# Shaping a nanobody against ribonuclease P protein component 1

The target is ribonuclease P protein component 1 from the TACK group of archaea, a subunit of the enzyme that trims precursor tRNA. The site spans several β-strands and nearby loops, including the N-terminal segment.

Target sequence: MLRITPKNILQHELVGLPVRVVDSTCSNYKGLSGIVVGETYNMLKISQDLKAVKTVPKKECTFEFALDSRVKVWVKGEVILGRPEDRVKRRLKVGW

Starting nanobody: QVQLQESGGGLVQAGGSLRLSCAASGSNFIANMMGWYRQAPGKQRELVAHSILGFPDDYADSVKGRFTISRDNAKNTVYLQMNSLKPEDTAVYYCNAFIFRYGSKLRQYWGQGTQVTVSS

Predicted complex (target, then binder):
Amino acid sequence: MLRITPKNILQHELVGLPVRVVDSTCSNYKGLSGIVVGETYNMLKISQDLKAVKTVPKKECTFEFALDSRVKVWVKGEVILGRPEDRVKRRLKVGW
Amino acid sequence: QVQLQESGGGLVQAGGSLRLSCAASGSNFIANMMGWYRQAPGKQRELVAHSILGFPDDYADSVKGRFTISRDNAKNTVYLQMNSLKPEDTAVYYCNAFIFRYGSKLRQYWGQGTQVTVSS
Repeated sequence: MLRITPKNILQHELVGLPVRVVDSTCSNYKGLSGIVVGETYNMLKISQDLKAVKTVPKKECTFEFALDSRVKVWVKGEVILGRPEDRVKRRLKVGW
Repeated sequence: QVQLQESGGGLVQAGGSLRLSCAASGSNFIANMMGWYRQAPGKQRELVAHSILGFPDDYADSVKGRFTISRDNAKNTVYLQMNSLKPEDTAVYYCNAFIFRYGSKLRQYWGQGTQVTVSS
């Protein structure tokens, strides 16, 4: 699998990435941080200790993902809607 | 296999300082998050501080301004500098790490804990 980059993040698996919610239409989510521990069509699952998992709606939030110690990417959650297995394949439908 | 080993706990007078260390042993891993929790007798374990790779450190309100978390990624070691200690800081302090390797499951690890006792 290709290494995650700012150019491919929209078609990449997100589990394991450090993440922070930088904006949200629901104020309860803003500022939430941790590690992505799961993903569904509509949701990211974020946790700091695996005992307390917060399930956050993608569509209503903007996320900051850390790809390494120096590279961070802001992603509007609406552009990462879809199951990870389907989202990873999306570029194949666009053509060359 | 990954093991977390805490050190630096002990008995200290109120107003004093201690520095805790936690070394993650093992090879072929990058800790995405390392941090410290504490548990006083009869209380639930609570977050003290954590360092998430790429993001600002996070602290419990009760320790802000007095405690500083830091990391040495080359040694896979996290530190907690505790200044201006109070009797209410008395607890067992536990090291915590999230470790993810591509192709494996995300795993969380805990140390055995180190006792910090602050006398008045």

Every structure and binding effect described here is computed, not measured. Numbering is sequential along each chain, with no antibody scheme. Residues introduced by "target" belong to the target; all others are the binder's, whose binding loops are CDR1, CDR2 and CDR3. Each round modifies the running best, initially the starting nanobody.

## CDR3 and its neighbours

Round 1 makes F100Y and Q108E in CDR3. Phe100 rests against target Gly16, while Gln108 hydrogen-bonds to the backbone of target Asp49 and touches target Leu50. The binder carrying these changes is predicted to underperform the running best. No reliable pose emerges, though repulsion between Glu108 and target Asp49 is a plausible cause.

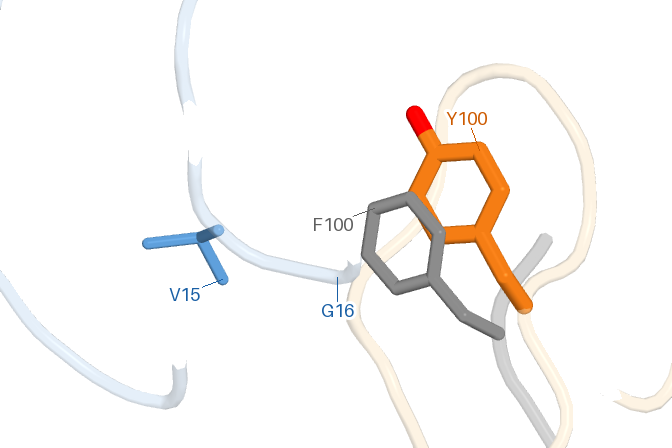
F100Y beside target Val15 and Gly16, with the old side chain gray, the new one orange and target residues blue. In every panel, a dashed line is a polar contact in that particular model; only those that persist from model to model count as bonds in the text.

Round 2 makes N32R and F98I. Asn32 in CDR1 hydrogen-bonds to the backbone of target Gly16; Phe98 in CDR3 covers target Ile35, Gln48, Asp49 and Leu50. Following these changes, predicted binding is enhanced, and both are kept. Arg32 retains the bond and adds packing against target Pro18 and Ile35. Ile98 touches only target Asp49 and Leu50, while Leu106 gains target Gly16 and Leu50, and Gln108 loses the latter. Either arginine's reach or CDR3 repacking could be responsible.

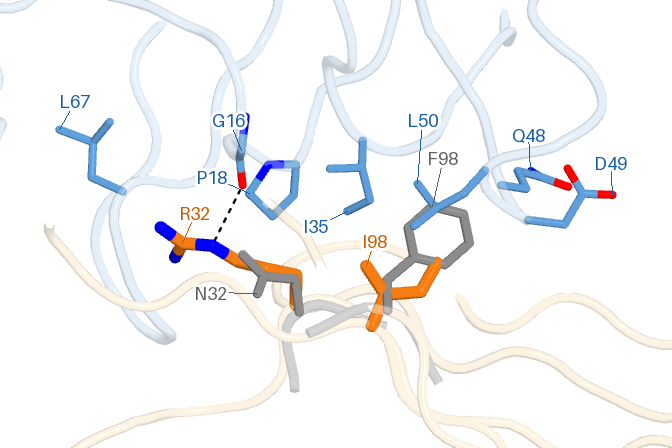
F98I and N32R with target Gly16, Pro18, Ile35, Asp49 and Leu50.

Round 3 makes H50R and S104E. His50 in CDR2 lies against target Gln48; Ser104 in CDR3 has no lasting contact. With these changes present, modelled binding appears enhanced, and both carry forward. Arg50 adds a hydrogen bond to target Gln48, Ile98 gains target Ile35, and Ile52 loses packing against target Ser33. Glu104 stays unengaged, so the new bond is the likelier contributor.

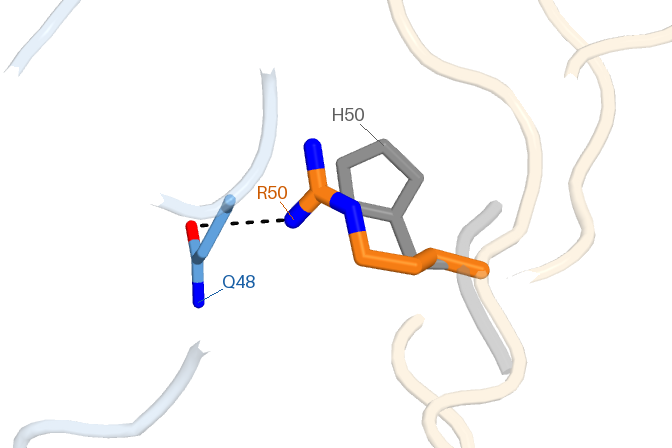
H50R beside target Gln48.

Round 4 makes G54D and I98S. The backbone of Gly54 in CDR2 hydrogen-bonds to target Lys72; Ile98 meets target Ile35, Asp49 and Leu50. This variant is dropped, as it is predicted to bind far worse. It has no dependable pose, but aspartate may crowd CDR2, and serine offers little hydrophobic surface.

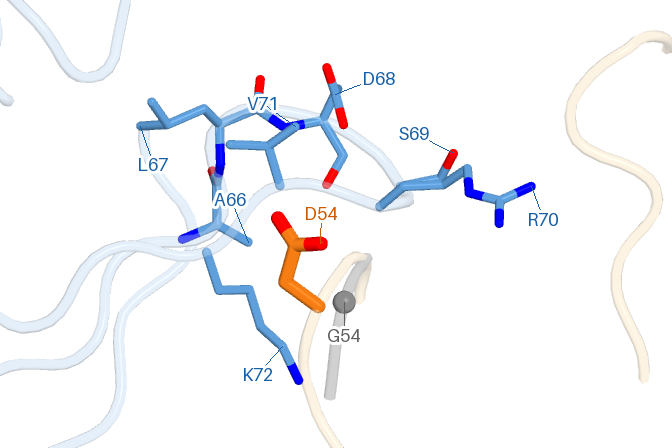
G54D laid onto the earlier design's pose, near target Ala66 through Lys72.

## Around target Gln48 and Asp49

Round 5 makes M33Q and Q108A. Met33 in CDR1 grazes target Gln48; Gln108 bonds to the backbone of target Asp49. Put simply, the binder is expected to stick about as before, so neither change is kept. Gln33 bonds to the backbone of target Gln48, Ala108 only brushes target Leu50, and Ile52 gains target Pro18 and Ser33. These gains may offset the lost bond.

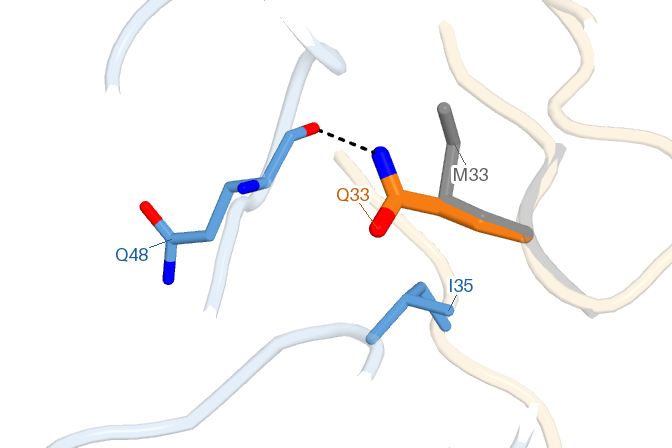
M33Q beside target Ile35 and Gln48.

Round 6 makes R32N and Q108E. Arg32 bonds to target Gly16 and lies across target Pro18 and Ile35; Gln108 bonds to target Asp49. The resulting binder underperforms the running best in predicted binding. Asn32 loses target Pro18, Ile98 loses target Ile35, and Glu108 merely skims target Asp49, Leu50 and Lys51. Reduced packing and an acid near an acid may both matter.

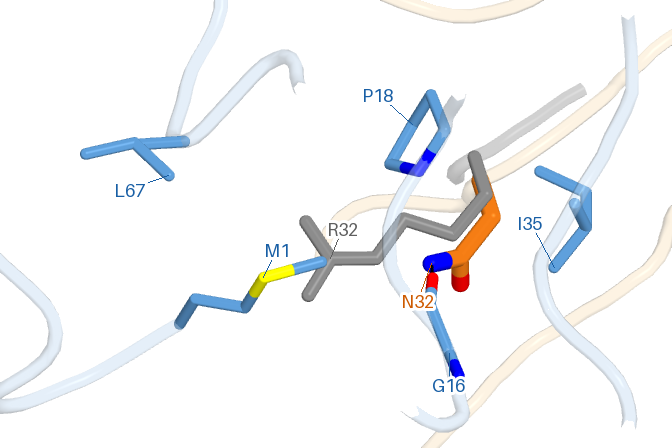
R32N with target Gly16, Pro18 and Ile35.

Round 7 makes R50G and P56R in CDR2. Arg50 bonds to target Gln48, while Pro56 has no stable partner. After these changes, computed binding is reduced. Neither new residue holds a contact. Met33 and Ile52 gain some packing, apparently too little to replace Arg50.

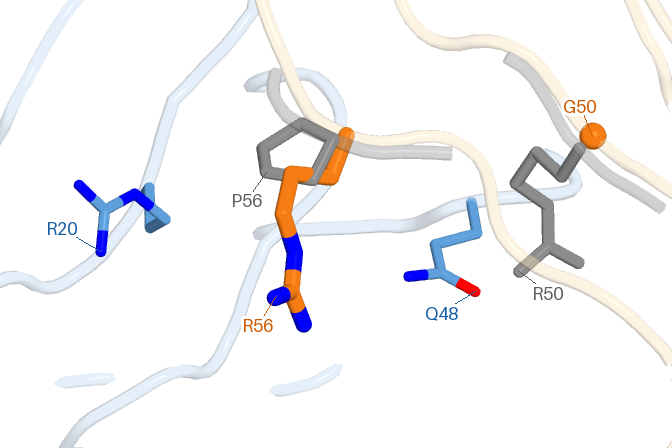
R50G and P56R with target Arg20 and Gln48.

## The CDR2 backbone and the aromatic contacts

Round 8 makes R50Y and G54D, replacing the hydrogen-bond partners of target Gln48 and Lys72, respectively. In their presence, predicted binding appears greatly diminished. The binder cannot be placed confidently, so contacts explain nothing, but G54D is shared with round 4 and falls under suspicion.

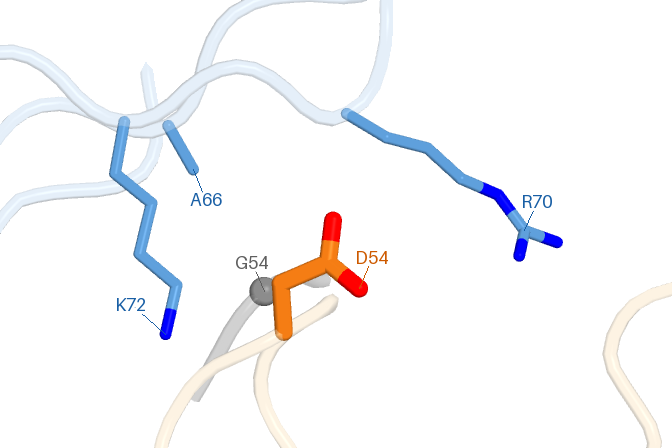
G54D with target Ala66, Arg70 and Lys72.

Round 9 makes F100Y and Y102H in CDR3. Phe100 touches target Gly16; Tyr102 lies against target Arg3 and bonds to the backbone of target Ile4. This variant brings no clear predicted gain or loss and is set aside. Tyr100 keeps target Gly16, while His102 just grazes target Met1. The N-terminal contacts seem dispensable, and Q108E becomes the likelier culprit in round 1.

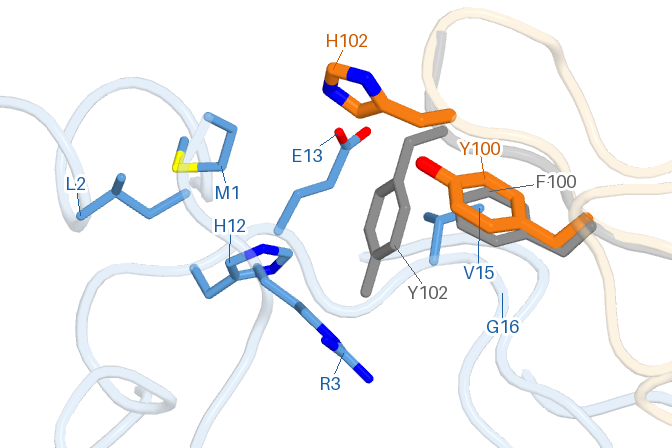
Y102H and F100Y with target Met1, Arg3 and Gly16.

Round 10 makes R32L and G54W. Arg32 engages target Gly16, Pro18 and Ile35; Gly54 bonds to target Lys72. In short, the binder is predicted to stick far less tightly. Leu32 loses the hydrogen bond and target Pro18. Trp54 keeps its backbone bond and covers target Ala66 through Ser69, but Leu53 loses target Asp68 and Ser69, suggesting that the ring displaces its neighbour.

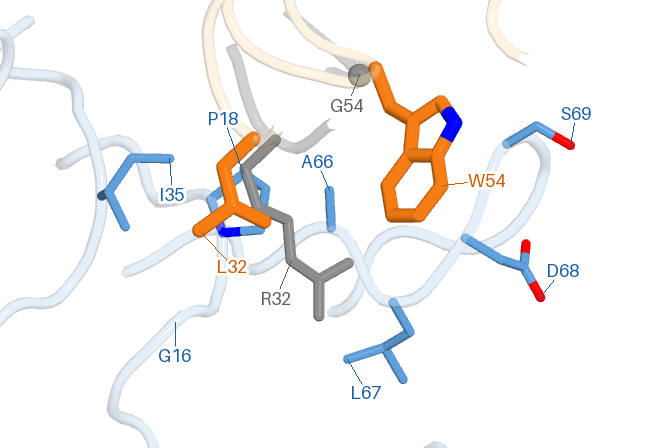
G54W and R32L with target Gly16, Pro18, Ile35 and Ala66 through Ser69.

Round 11 makes F55W and I98V. Phe55 in CDR2 nestles among target Pro18, Val19, Arg20, Glu64, Ala66 and Lys72; Ile98 meets target Ile35, Asp49 and Leu50. The binder carrying both falls far below the running best in predicted binding. No trustworthy pose results. Tryptophan may be too large for its patch, or valine too short.

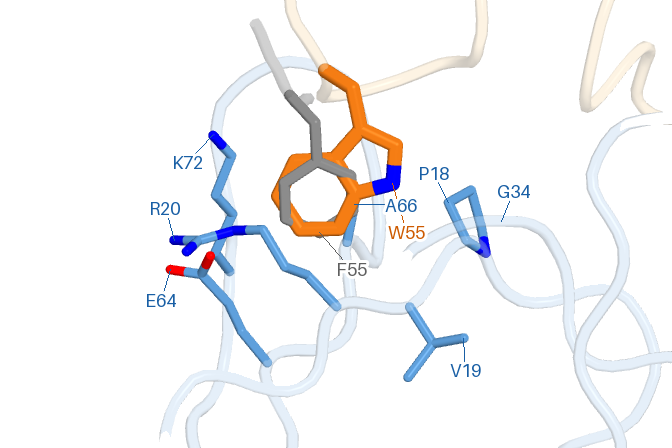
F55W among target Pro18, Arg20, Glu64, Ala66 and Lys72.

## The strand surface around target Ile35

Round 12 makes I98V and L106G in CDR3. Both old residues touch target Ile35 and Leu50, and Ile98 also reaches target Asp49. Following these changes, computed binding is sharply reduced. Val98 retains only target Leu50, which Gly106 scarcely reaches. Stripping hydrophobic cover probably outweighs new packing by Met33 and Phe100.

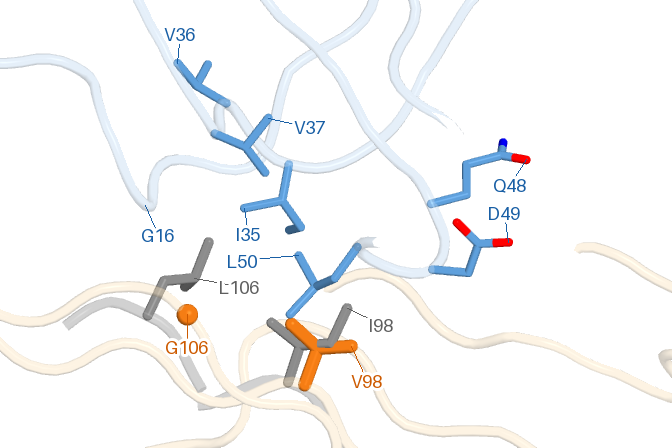
L106G and I98V with target Ile35, Asp49 and Leu50.

Round 13 makes M33A and I52L. Met33 grazes target Gln48; Ile52 in CDR2 lightly touches target Pro18, Ser33, Gly34 and Gln48. With this pair, predicted binding appears enhanced, and both join the running best. Leu52 settles against target Pro18, Ser33, Gly34 and Ile35, while Ala33 brushes target Ile35. Leucine may fit better, or alanine may make room.

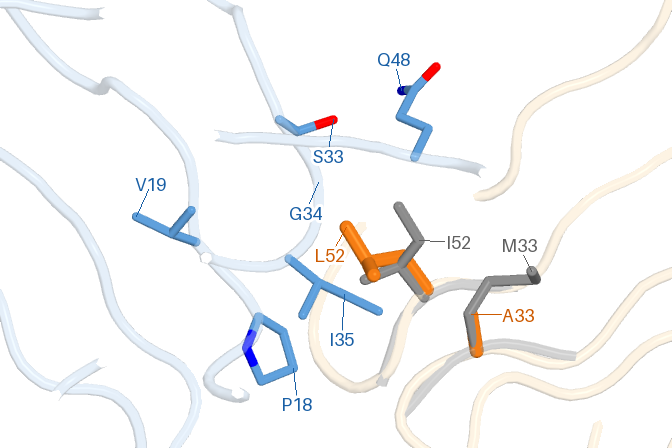
I52L and M33A with target Pro18, Ser33, Gly34, Ile35 and Gln48.

Round 14 makes L52I and D57P in CDR2. Leu52 covers target Pro18 and Ser33 through Ile35; Asp57 has no steady partner. This variant is about even in predicted binding and is not kept. Ile52 touches target Pro18 and Gly34, and Pro57 stays unengaged. Leucine alone therefore may not explain round 13.

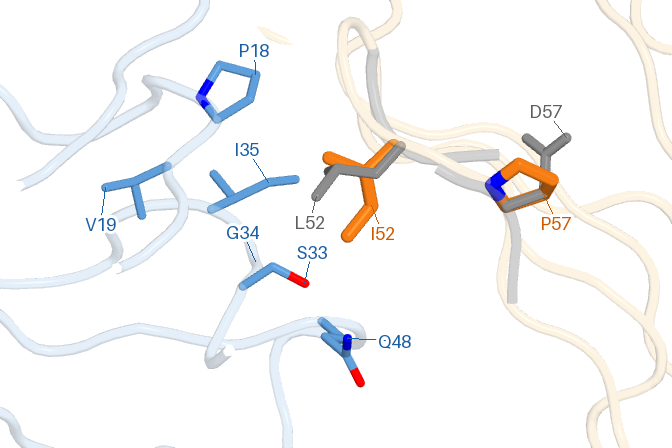
L52I and D57P with target Pro18, Ser33, Gly34 and Ile35.

Round 15 makes I98L and G103D in CDR3. Ile98 meets target Ile35, Asp49 and Leu50; Gly103 grazes target Met1. Put simply, the binder is expected to stick much less tightly. Leu98 loses target Asp49, Gln108 loses its bond, and Tyr102 and Leu106 shed contacts. Asp103 finds no partner, and Glu104 now approaches target Glu13, suggesting a shifted loop with charge repulsion.

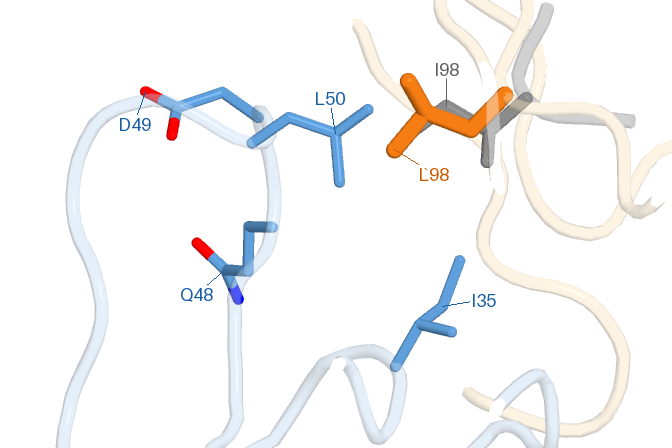
I98L with target Ile35, Gln48, Asp49 and Leu50.

Round 16 makes I98R and Y102D. Ile98 has the same partners; Tyr102 touches target Met1 and Arg3 and bonds to target Ile4. This binder is predicted to underperform the running best by a wide margin. Its pose is uncertain, but burying arginine's charge between target Ile35 and Leu50 could be costly.

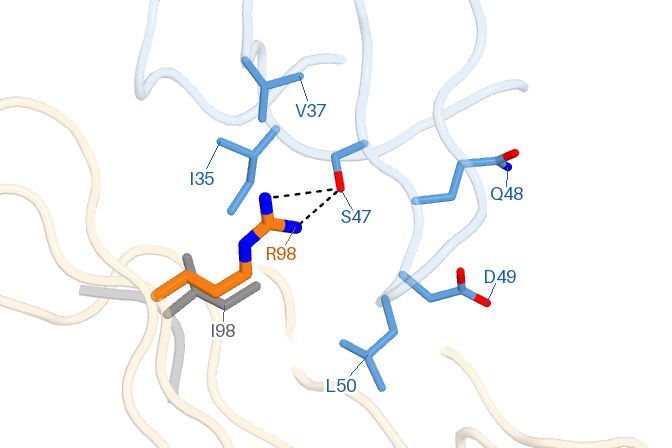
I98R with target Ile35, Val37, Asp49 and Leu50.

## Around target Pro18 and Ala66

Round 17 makes R32Q and G54Y. Arg32 engages target Gly16, Pro18 and Ile35; Gly54 bonds to target Lys72. After these changes, modelled binding is greatly reduced. Both hydrogen bonds survive, but Gln32 misses target Pro18. Tyr54 touches target Ala66, Asp68 and Ser69, and Leu53 loses the latter two, suggesting displacement as in round 10.

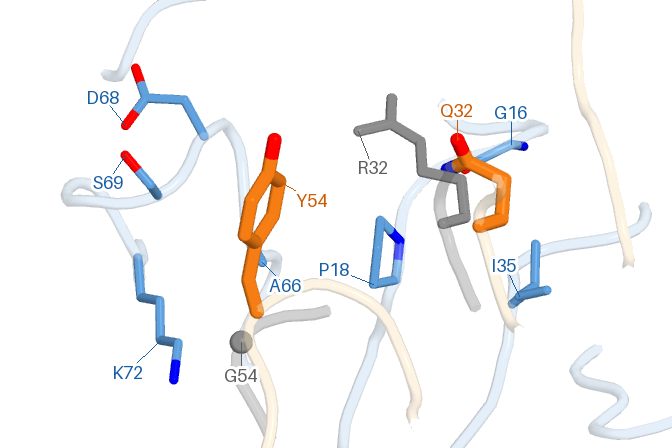
R32Q and G54Y with target Gly16, Pro18, Asp68, Ser69 and Lys72.

Round 18 makes F55R and G103F. Phe55 lies against target Pro18, Val19, Arg20, Glu64 and Ala66; Gly103 brushes target Met1. With both changes present, predicted binding appears severely diminished. No convincing pose forms. Arginine may fill the ring's place poorly near target Arg20, and Phe103 may strain CDR3.

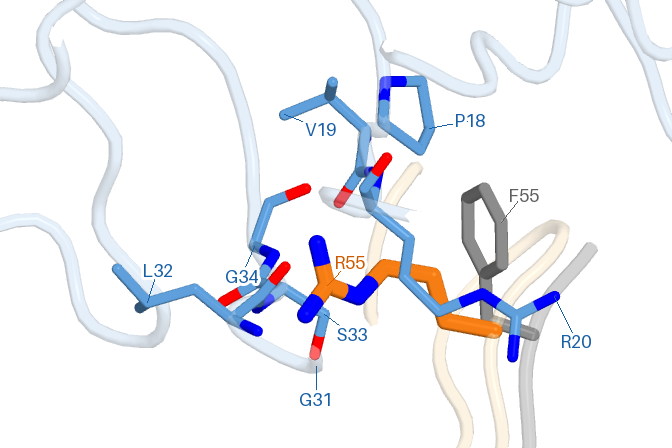
F55R laid onto the earlier design's pose, near target Pro18, Val19 and Arg20.

Round 19 makes G54T and I98V. Gly54 bonds to target Lys72; Ile98 meets target Ile35, Asp49 and Leu50. This variant is dropped, with far worse predicted binding. Thr54 touches target Ser69 but loses the bond, and Val98 loses target Asp49, though Leu53 gains target Pro18. Threonine may disturb a loop shape that glycine permits.

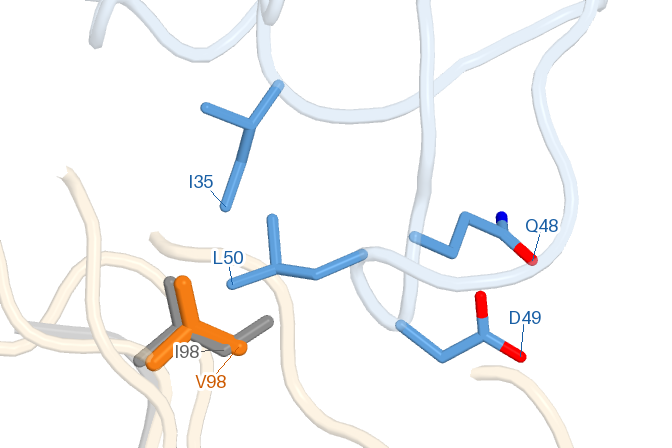
I98V with target Ile35, Gln48, Asp49 and Leu50.

## The whole interface

The overall best comes from round 13 and carries N32R, M33A, H50R, I52L, F98I and S104E. It is predicted to bind far better than the start, with moderate confidence in the modelled interface.

Final sequence: QVQLQESGGGLVQAGGSLRLSCAASGSNFIARAMGWYRQAPGKQRELVARSLLGFPDDYADSVKGRFTISRDNAKNTVYLQMNSLKPEDTAVYYCNAIIFRYGEKLRQYWGQGTQVTVSS

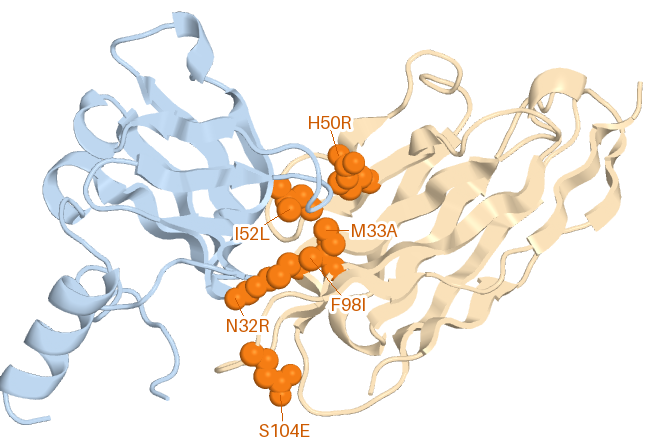
The final complex, with the target pale blue, the binder pale orange and side chains that differ from the start as orange spheres.

Because changes always come in pairs, preferences at single positions are inferences. The predictions favor hydrophobic cover over target Pro18, Ile35 and Leu50: phenylalanine at binder position 55, isoleucine at 98, leucine at 106, and leucine or isoleucine at 52 alongside a small Ala33. They also favor long hydrogen-bond donors, Arg32 for the backbone of target Gly16 and Arg50 for target Gln48, with Gly54 offering its backbone to target Lys72 and leaving Leu53 room.

Binder positions 100, 102 and 108 tolerate some variation, although variants with an acid at 102, 103 or 108 all lose predicted binding. Above all, the predictions favor leaving Gly54 without a side chain and avoiding changes to the size, shape or charge of Phe55 and Ile98.